Nanobody mutants against an AraC effector-binding domain-containing protein

The nanobody covers a mixed surface on its target, an AraC effector-binding domain-containing protein. The surface includes a helix with aromatic and polar side chains, parts of neighboring strands, and a loop that carries a tyrosine and several charged residues.

Target sequence: MEPEIKSKSVFTVVGMKYRGKNENNEVPQFWDKFVPRMNEIKHAVGPAYGVMDNYDEKSGEFDYVAGLEVDSTADIPKGMVSMDVPERTYAVFTCTLPTLFEAFQHAYKTWLPQSGYKRAEGPEFEFYDENFNPEDENSKMYIYIPVVKT

Starting nanobody: QVQLQESGGGLVQTGGSLRLSCKASGRTFSRYDMAWSRQAPGKQREFVASITSRYNRIYYSGSVKGRFTVSRDNAKETVYLQMNDLKPEDSAVYYCAAEEFPGYDGGYDGYTYWGRGTQVTVSS

The two are predicted to dock like this:
């Protein structure tokens, strides 16, 4: 699997934040909380994201934001946050929900070591475009891994 | 440097269960992706399961999926492999491995620490 290498400008996500370790597979269940509230995000301009950041090496905790791209942070709904995702170059891999972890394993264990890139600082994320259908296990989605040429 | 010590192997009947542990020492455990591999006599070492340091991503080989569960406890610096519904073909020396998470300081270089292994024997 060869990724597409893409530059992506800074963008902002508004959504719900999970903080934990995902030890009991909480992240998929967290989407069940977020999906019914998506229409509250008044300034949504784009697709859905699952953004991972702020990993604490000692505790193993991280932030996961399930959200929508916005063009304004005015009117953030109660219990939601905004998150700026910095401008970066990404390795972009295509996958499906059932193959999501396999795609991350491939990216980090197989592709990255041979790629001429290293992992850049910054969030990594799942990207769900307008064609994504969560009821279809074959529906395409993407993972974005921040990279920098070595 | 990290040192890895596996434990919990032994003799078990087909259909039984075992829980392996791998204790890490020497460096911050939470920086490492952890994996289990196994090697039966006369066979190549094969991947069993892995769990990442970041985001707790878990992957299983097809031969163990649904029967084995990998987990980690960063406070105890330990990774576990719960093996259920064991079969004779699961008999092997089980090895724990640790690999650093790739970051700004270089690409993923294949740098891996291995334990000495623990024997699992499944009788019919």
């Amino acid at each position: 699997m060869e990724p597409e290498i893409k530059s992506k400008s800074v963008f902002t996500v508004v959504g719900m934040k999970y903080r934990g370790k995902n030890e009991n597979n909480e992240v998929p269940q967290f989407w069940d909380k977020f999906v019914p509230r998506m229409n509250e995000i008044k300034h949504a301009v784009g697709p859905a994201y699952g953004v991972m950041d702020n990993y604490d090496e000692k505790s193993g905790e991280f932030d996961y934001v399930a959200g929508l791209e916005v063009d304004s942070t005015a009117d953030i709904p109660k219990g939601m946050v905004s998150m700026d995702v910095p401008e970066r170059t990404y390795a972009v891999f295509t996958c499906t929900l059932p193959t999501l972890f396999e795609a991350f394993q491939h990216a980090y264990k197989t592709w990255l070591p041979q790629s001429g890139y290293k992992r850049a600082e910054g969030p990594e994320f799942e990207f769900y475009d307008e064609n994504f259908n969560p009821e279809d296990e074959n529906s395409k989605m993407y993972i974005y891994i921040p990279v920098v040429k070595t | 440097q990290v040192q890895l010590q596996e434990s919990g192997g032994g003799l078990v009947q087909t259909g039984g269960s075992l829980r392996l542990s791998c204790k890490a020492s020497g460096r911050t455990f939470s920086r490492y992706d952890m994996a289990w591999s196994r090697q039966a006599p006369g066979k190549q070492r094969e991947f069993v399961a892995s769990i990442t340091s970041r985001y707790n991503r878990i992957y299983y080989s097809g031969s163990v999926k649904g029967r084995f569960t990998v987990s980690r406890d960063n406070a105890k610096e330990t990774v576990y492999l719960q093996m259920n519904d064991l079969k004779p073909e699961d008999s092997a020396v089980y090895y724990c491995a640790a690999e650093e998470f790739p970051g700004y300081d270089g690409g993923y270089d294949g740098y891996t620490y291995w334990g000495r292994g623990t024997q699992v024997t499944v009788s019919s």

All structures and outcomes here come from computing and comparing models of the complex, and none has been measured. Residues are numbered sequentially along each chain, without an antibody numbering scheme. Each mutant is built on and compared with the parent, the best design up to that point, and every change is in the nanobody.

D105W puts a large aromatic side chain in place of CDR3 Asp105, which has no consistent partner on the target. The change is expected to hurt. The mutant cannot be placed reliably, and no lost contact explains why, so the starting design remains the parent.

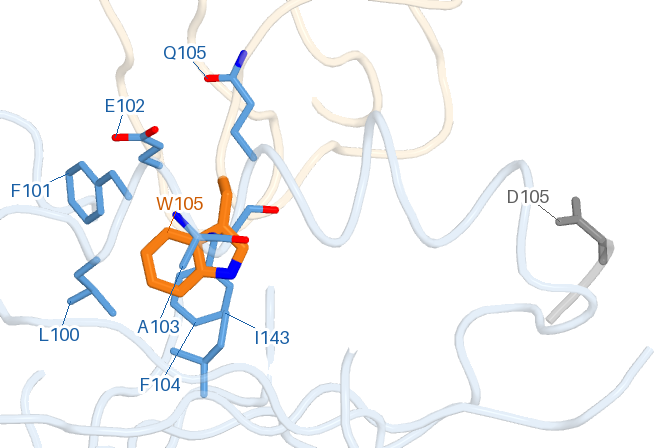
D105W laid onto the parent's pose near target Phe101, Glu102, Phe104 and Gln105, with the old side chain gray, the new one orange and target residues blue. Each close-up shows one of several predicted models, with close polar atoms joined by dashes; the text goes by what most predictions agree on, which may be fewer bonds.

Y59S and Y108D remove two rings: CDR2 Tyr59 lies against target Glu102 and Gln105, and CDR3 Tyr108 against target Pro113. The pair is predicted to be damaging and is dropped. No dependable binding geometry emerges. Short polar side chains probably cover less of these surfaces, though either change could be responsible.

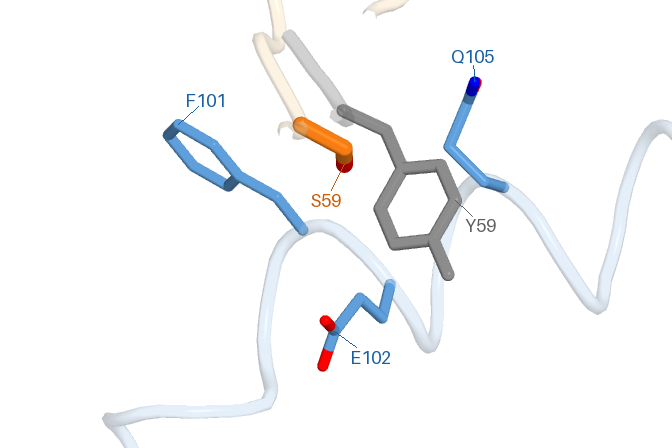
Y59S with target Phe101, Glu102 and Gln105.

D33R reverses the charge of CDR1 Asp33, which forms a salt bridge with target Lys109. This is predicted to destabilize the complex, and Asp33 stays. The mutant's position is uncertain, but the likely cause is that an attraction to the lysine becomes a repulsion.

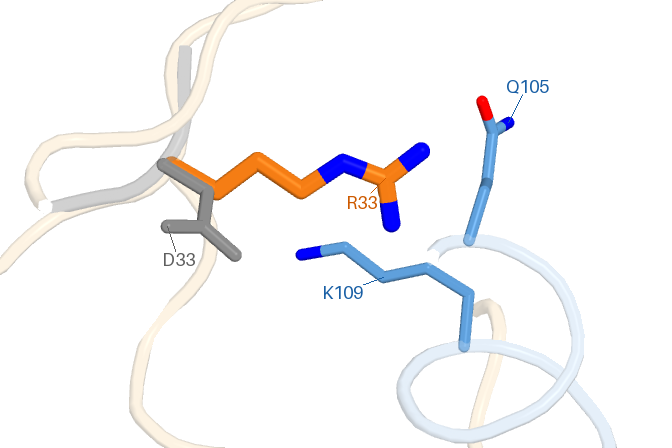
D33R overlaid on the parent's pose, with target Gln105 and Lys109.

R31G and D33G strip the side chains from CDR1 Arg31 and Asp33, which pair with target Glu57 and Lys109 respectively. The result is computed to be unfavorable, so the parent stands. The model finds no convincing complex, perhaps because glycine can make neither salt bridge and also loosens the loop.

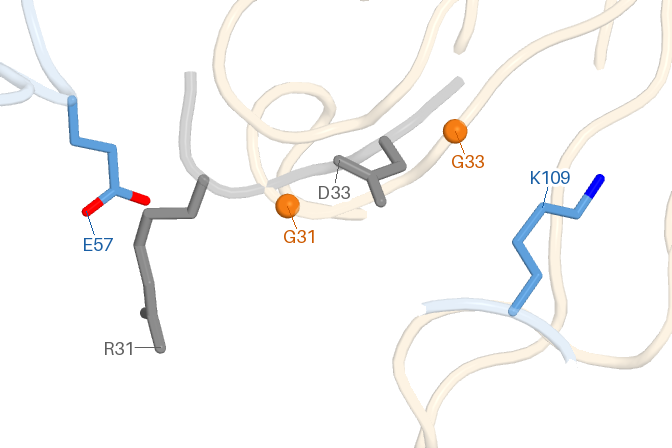
R31G and D33G with target Glu57 and Lys109.

S50K lengthens CDR2 Ser50, which only grazes target Gln105, and gives it a positive charge. It is expected to hurt and is not kept. The new contacts are unresolved, but lysine may be crowded here or repelled by nearby target Lys109.

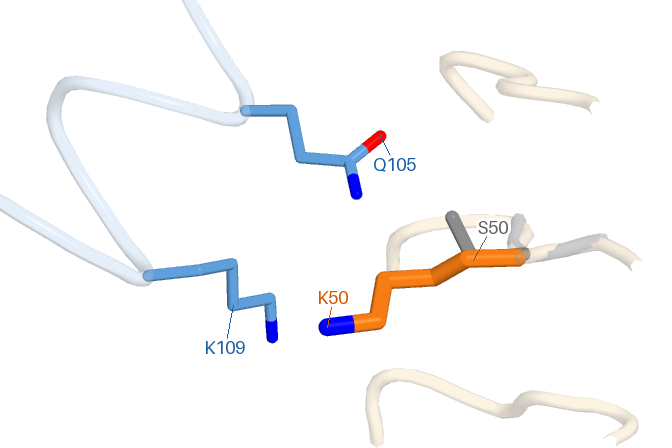
S50K superimposed on the parent's pose, with target Gln105 and Lys109.

G103Y adds a ring to CDR3 Gly103, which brushes target Arg119. The change is predicted to be tolerated, with no clear gain, and the parent is retained. Tyr103 finds no lasting partner, although nanobody Phe101 now rests on target Arg119. The added ring seems to contribute little to the interface.

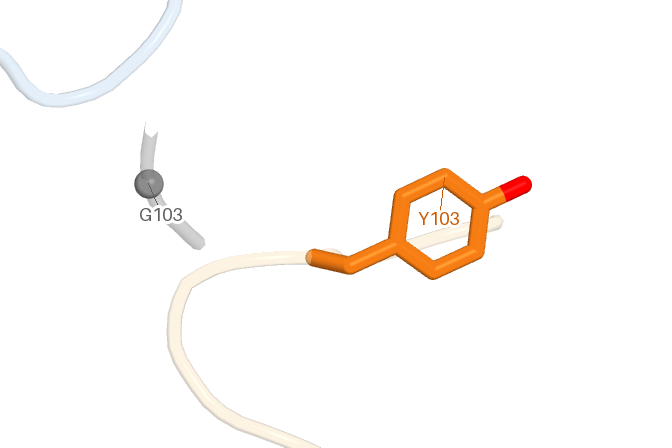
G103Y with the parent laid onto the mutant's pose, where no target residue is near enough to draw.

R54F and I58T both fall in CDR2, where Arg54 leans on target Tyr55 and Ile58 makes glancing contact with target Phe101. Together they are predicted to destabilize the complex, and neither is kept. With no trustworthy structure for the mutant, the cause remains open.

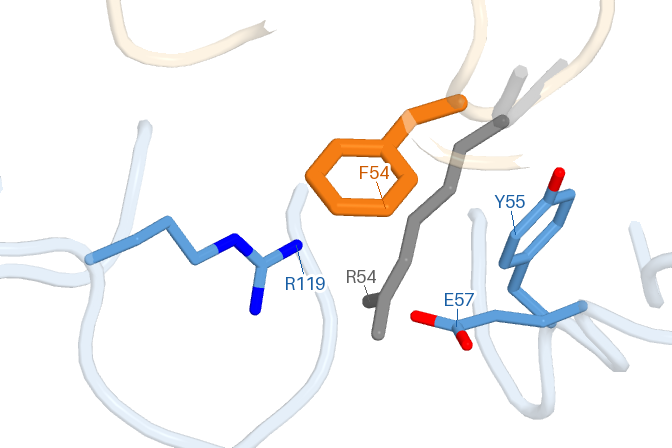
R54F with target Tyr55, Glu57 and Arg119.

T28K alters CDR1 Thr28, which has no regular contact, while Y55W enlarges CDR2 Tyr55, nestled among target Met52, Phe62 and Glu124. This mutant is computed to be unfavorable and is set aside. It has no well-defined placement. Tryptophan may be too bulky for the tyrosine's niche, but an effect of the new lysine cannot be excluded.

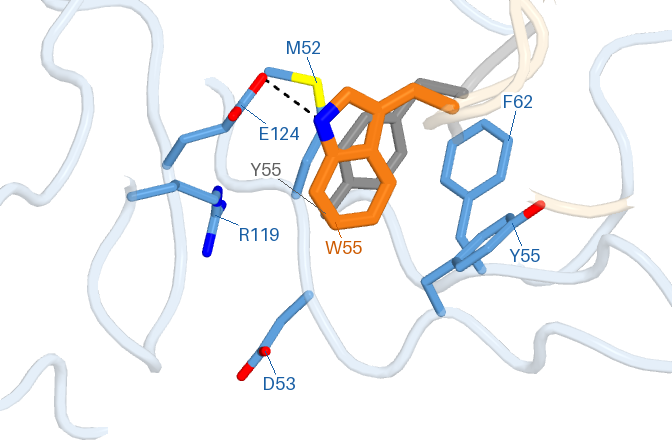
Y55W among target Met52, Asp53, Tyr55, Phe62 and Glu124.

R31K keeps the positive charge of CDR1 Arg31, the partner of target Glu57, and Y104R replaces CDR3 Tyr104, which lies on target Glu121. The combination is predicted to be damaging, leaving the parent as it is. How the mutant would sit is unclear. Lysine may pair less well with the glutamate, or the new arginine may be repelled by target Lys118 and Arg119.

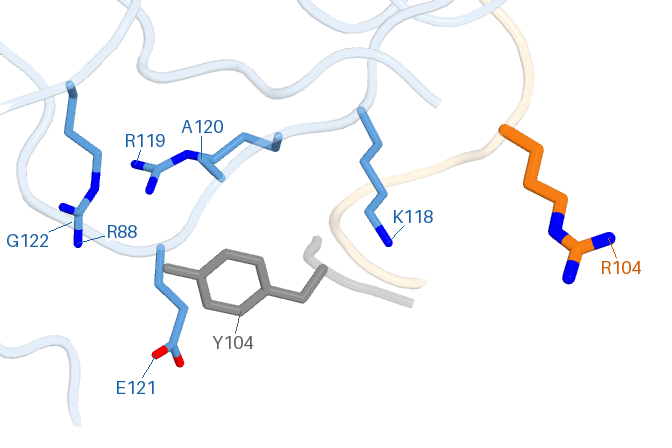
Y104R laid onto the parent's pose, with target Lys118, Arg119, Ala120 and Glu121.

S53W and Y108M change CDR2 Ser53, whose backbone hydrogen-bonds to target Tyr55, and CDR3 Tyr108, which covers target Pro113. They are expected to hurt and are discarded. The model settles on no reliable arrangement. Crowding of the target loop by tryptophan and loss of the ring against proline are both plausible causes.

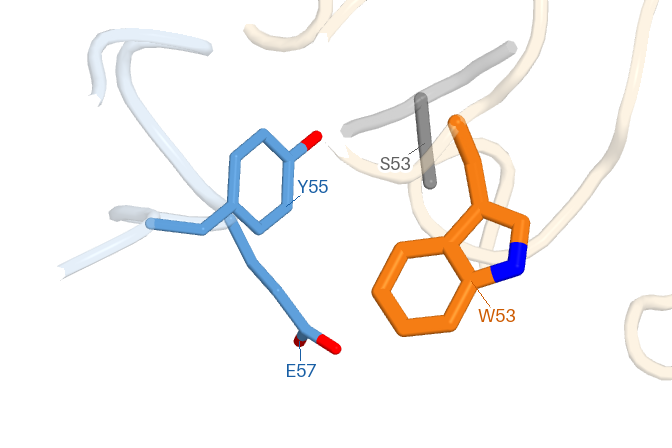
S53W with target Tyr55 and Glu57.

Y59I places a branched aliphatic side chain where CDR2 Tyr59 meets target Glu102 and Gln105. It is predicted to stabilize the complex greatly, and this mutant becomes the parent. Ile59 keeps both contacts and also reaches target Phe101. Elsewhere, nanobody Ser50 gains a hydrogen bond to target Gln105, while nanobody Glu99 loses its salt bridge to target Lys109. Isoleucine probably makes a closer hydrophobic fit to the helix than tyrosine does, something the serine tried earlier could not offer.

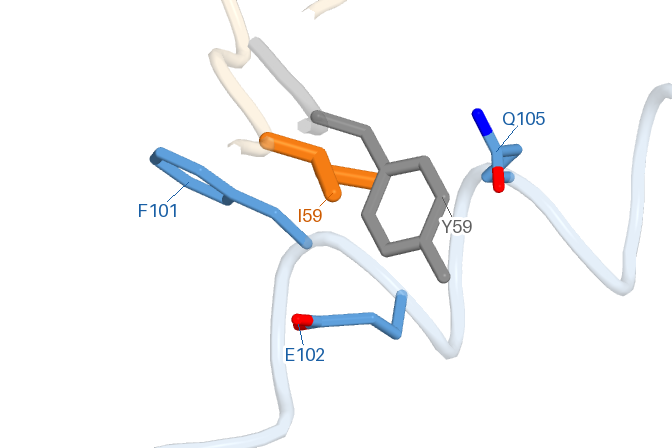
Y59I with target Phe101, Glu102 and Gln105.

S30G and F101V shrink two residues. CDR1 Ser30 hydrogen-bonds through its backbone to target Tyr55 and also bonds to the backbone of target Glu57, while CDR3 Phe101 lies against target Tyr108. The pair is predicted to be advantageous, and both changes pass into the parent. Gly30 keeps the backbone bond, Val101 has no persistent contact, and the bond from nanobody Ser50 disappears. Nanobody Thr28 now meets target Glu57, and framework Asn74 hydrogen-bonds to target Tyr55 and the Glu57 backbone. Glycine may let this side of the nanobody settle against the target loop, although neither change is tested alone.

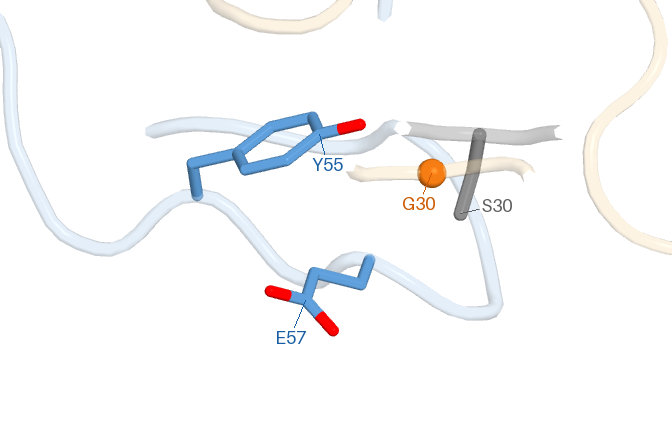
S30G with target Tyr55 and Glu57.

I59Q and Y104E replace CDR2 Ile59, on target Phe101, Glu102 and Gln105, and CDR3 Tyr104, which in this parent spans target Arg119, Ala120 and Glu121. The mutant is computed to be highly unfavorable and is not carried forward. Gln59 touches only target Phe101. Glu104 keeps the tyrosine's neighbors and forms a salt bridge with target Arg119, but sits close to the like charge of target Glu121. Poorer packing on the helix, charge repulsion or both seem to outweigh that bridge and the contacts gained elsewhere in CDR2.

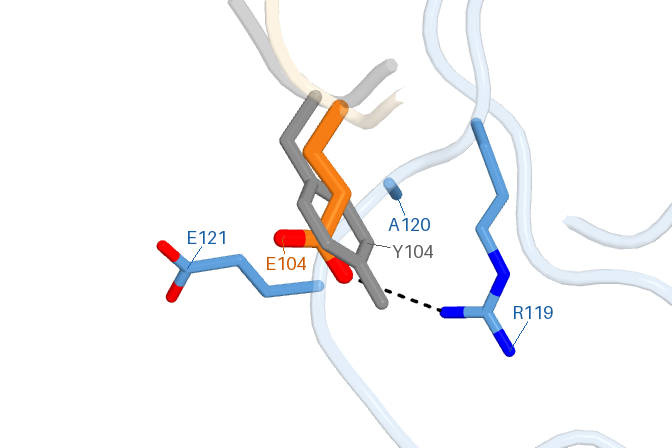
Y104E with target Arg119, Ala120 and Glu121.

G30S restores serine at CDR1 Gly30, whose backbone bonds to target Tyr55, and R57L replaces CDR2 Arg57, which lies on target Phe101 and Phe104 and pairs with target Glu124. These changes are expected to hurt badly, so the parent stands. No credible complex is obtained. Leucine could supply hydrophobic contact but not the salt bridge, and the returning serine may also undo part of the earlier gain.

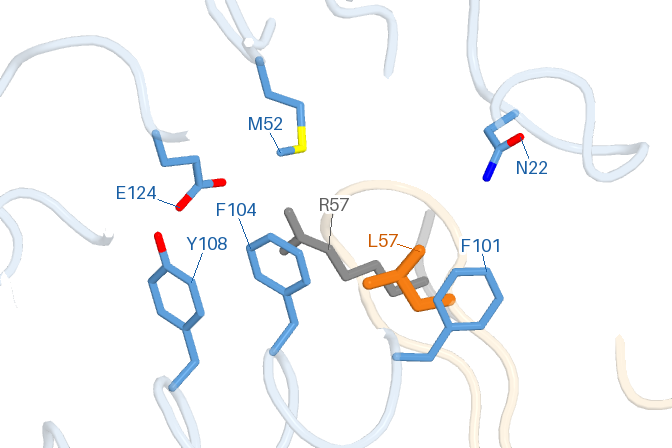
R57L with target Met52, Phe101, Phe104 and Glu124.

E99D and V101D put two aspartates in CDR3. Glu99 shows its salt bridge to target Lys109 again in this parent, and Val101 has no stable partner. The mutant is computed to be favorable and becomes the parent. Asp99 keeps the bridge, and Asp101 only skims target Tyr108. Nanobody Pro102 gains contact with target Tyr108 and Lys109, as does nanobody Arg54 with target Arg119. Nanobody Thr28 leaves target Glu57, and nanobody Tyr104 leaves target Arg119 and Ala120. CDR3 may sit better against the helix, or extra negative charge may suit the nearby basic residues, but the two changes cannot be separated.

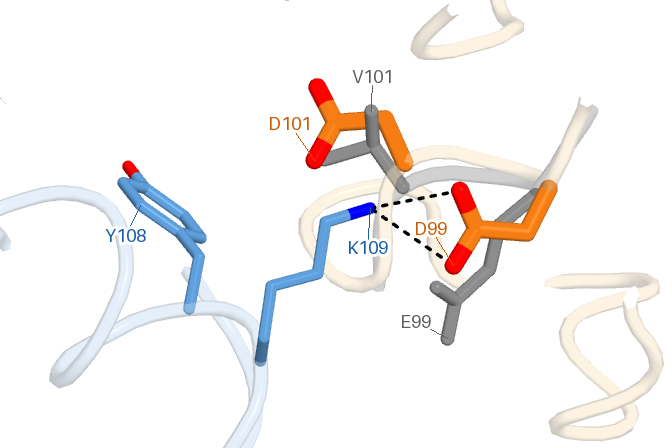
E99D and V101D with target Tyr108 and Lys109.

P102L and D105F bring larger hydrophobic side chains into CDR3, where Pro102 rests on target Tyr108 and Lys109 and Asp105 now forms a salt bridge with target Lys118. They are predicted to be severely damaging and are not adopted. The mutant's binding geometry is undetermined. Losing proline's hold on the loop shape, the salt bridge or both could account for the result.

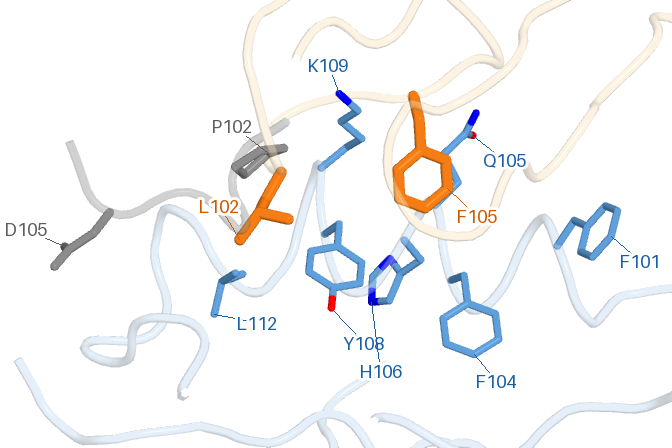
P102L and D105F overlaid on the parent's pose, with target Phe104, Gln105, Tyr108, Lys109 and Leu112.

The best design overall carries S30G, Y59I, E99D and F101D, the last reached by way of valine. Relative to the start, these changes are predicted to stabilize the complex greatly, and the interface is modelled with confidence.

Final nanobody: QVQLQESGGGLVQTGGSLRLSCKASGRTFGRYDMAWSRQAPGKQREFVASITSRYNRIIYSGSVKGRFTVSRDNAKETVYLQMNDLKPEDSAVYYCAADEDPGYDGGYDGYTYWGRGTQVTVSS

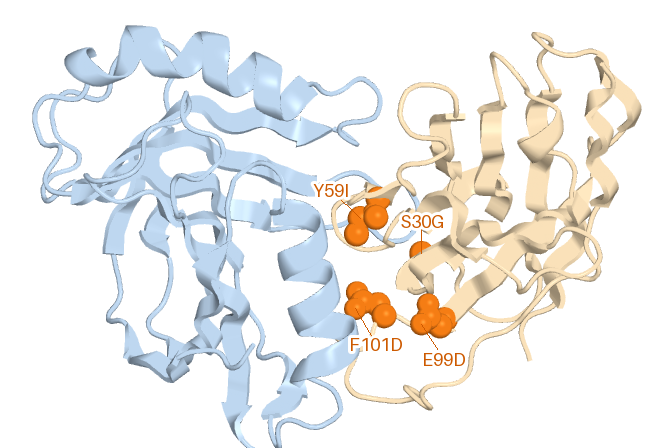
The whole final complex, with the target pale blue, the nanobody pale orange and the side chains that differ from the start as orange spheres.

Against this target, the predictions most clearly favor a branched hydrophobic residue, isoleucine, at nanobody position 59, facing target Phe101, Glu102 and Gln105. Beside it they favor keeping nanobody Arg57, which combines packing on aromatic rings with a salt bridge to target Glu124, and nanobody Tyr55, against target Met52 and Phe62. Complementary charges surround this core: nanobody Asp33 and Asp99 for target Lys109, nanobody Asp105 for target Lys118, and nanobody Arg31 for target Glu57. The favored nanobody also has Gly30 and Asn74 hydrogen-bonding to the target loop, and Asp101 and Pro102 by the helix. Much of this evidence comes from paired changes, and Asn74 is never varied.

The predictions argue against a positive charge at nanobody position 33 or 50 and a large aromatic residue at 105. Less certainly, they disfavor polar residues at 59, tryptophan at 53 or 55, charged residues at 104, and the loss of nanobody Pro102 or Tyr108.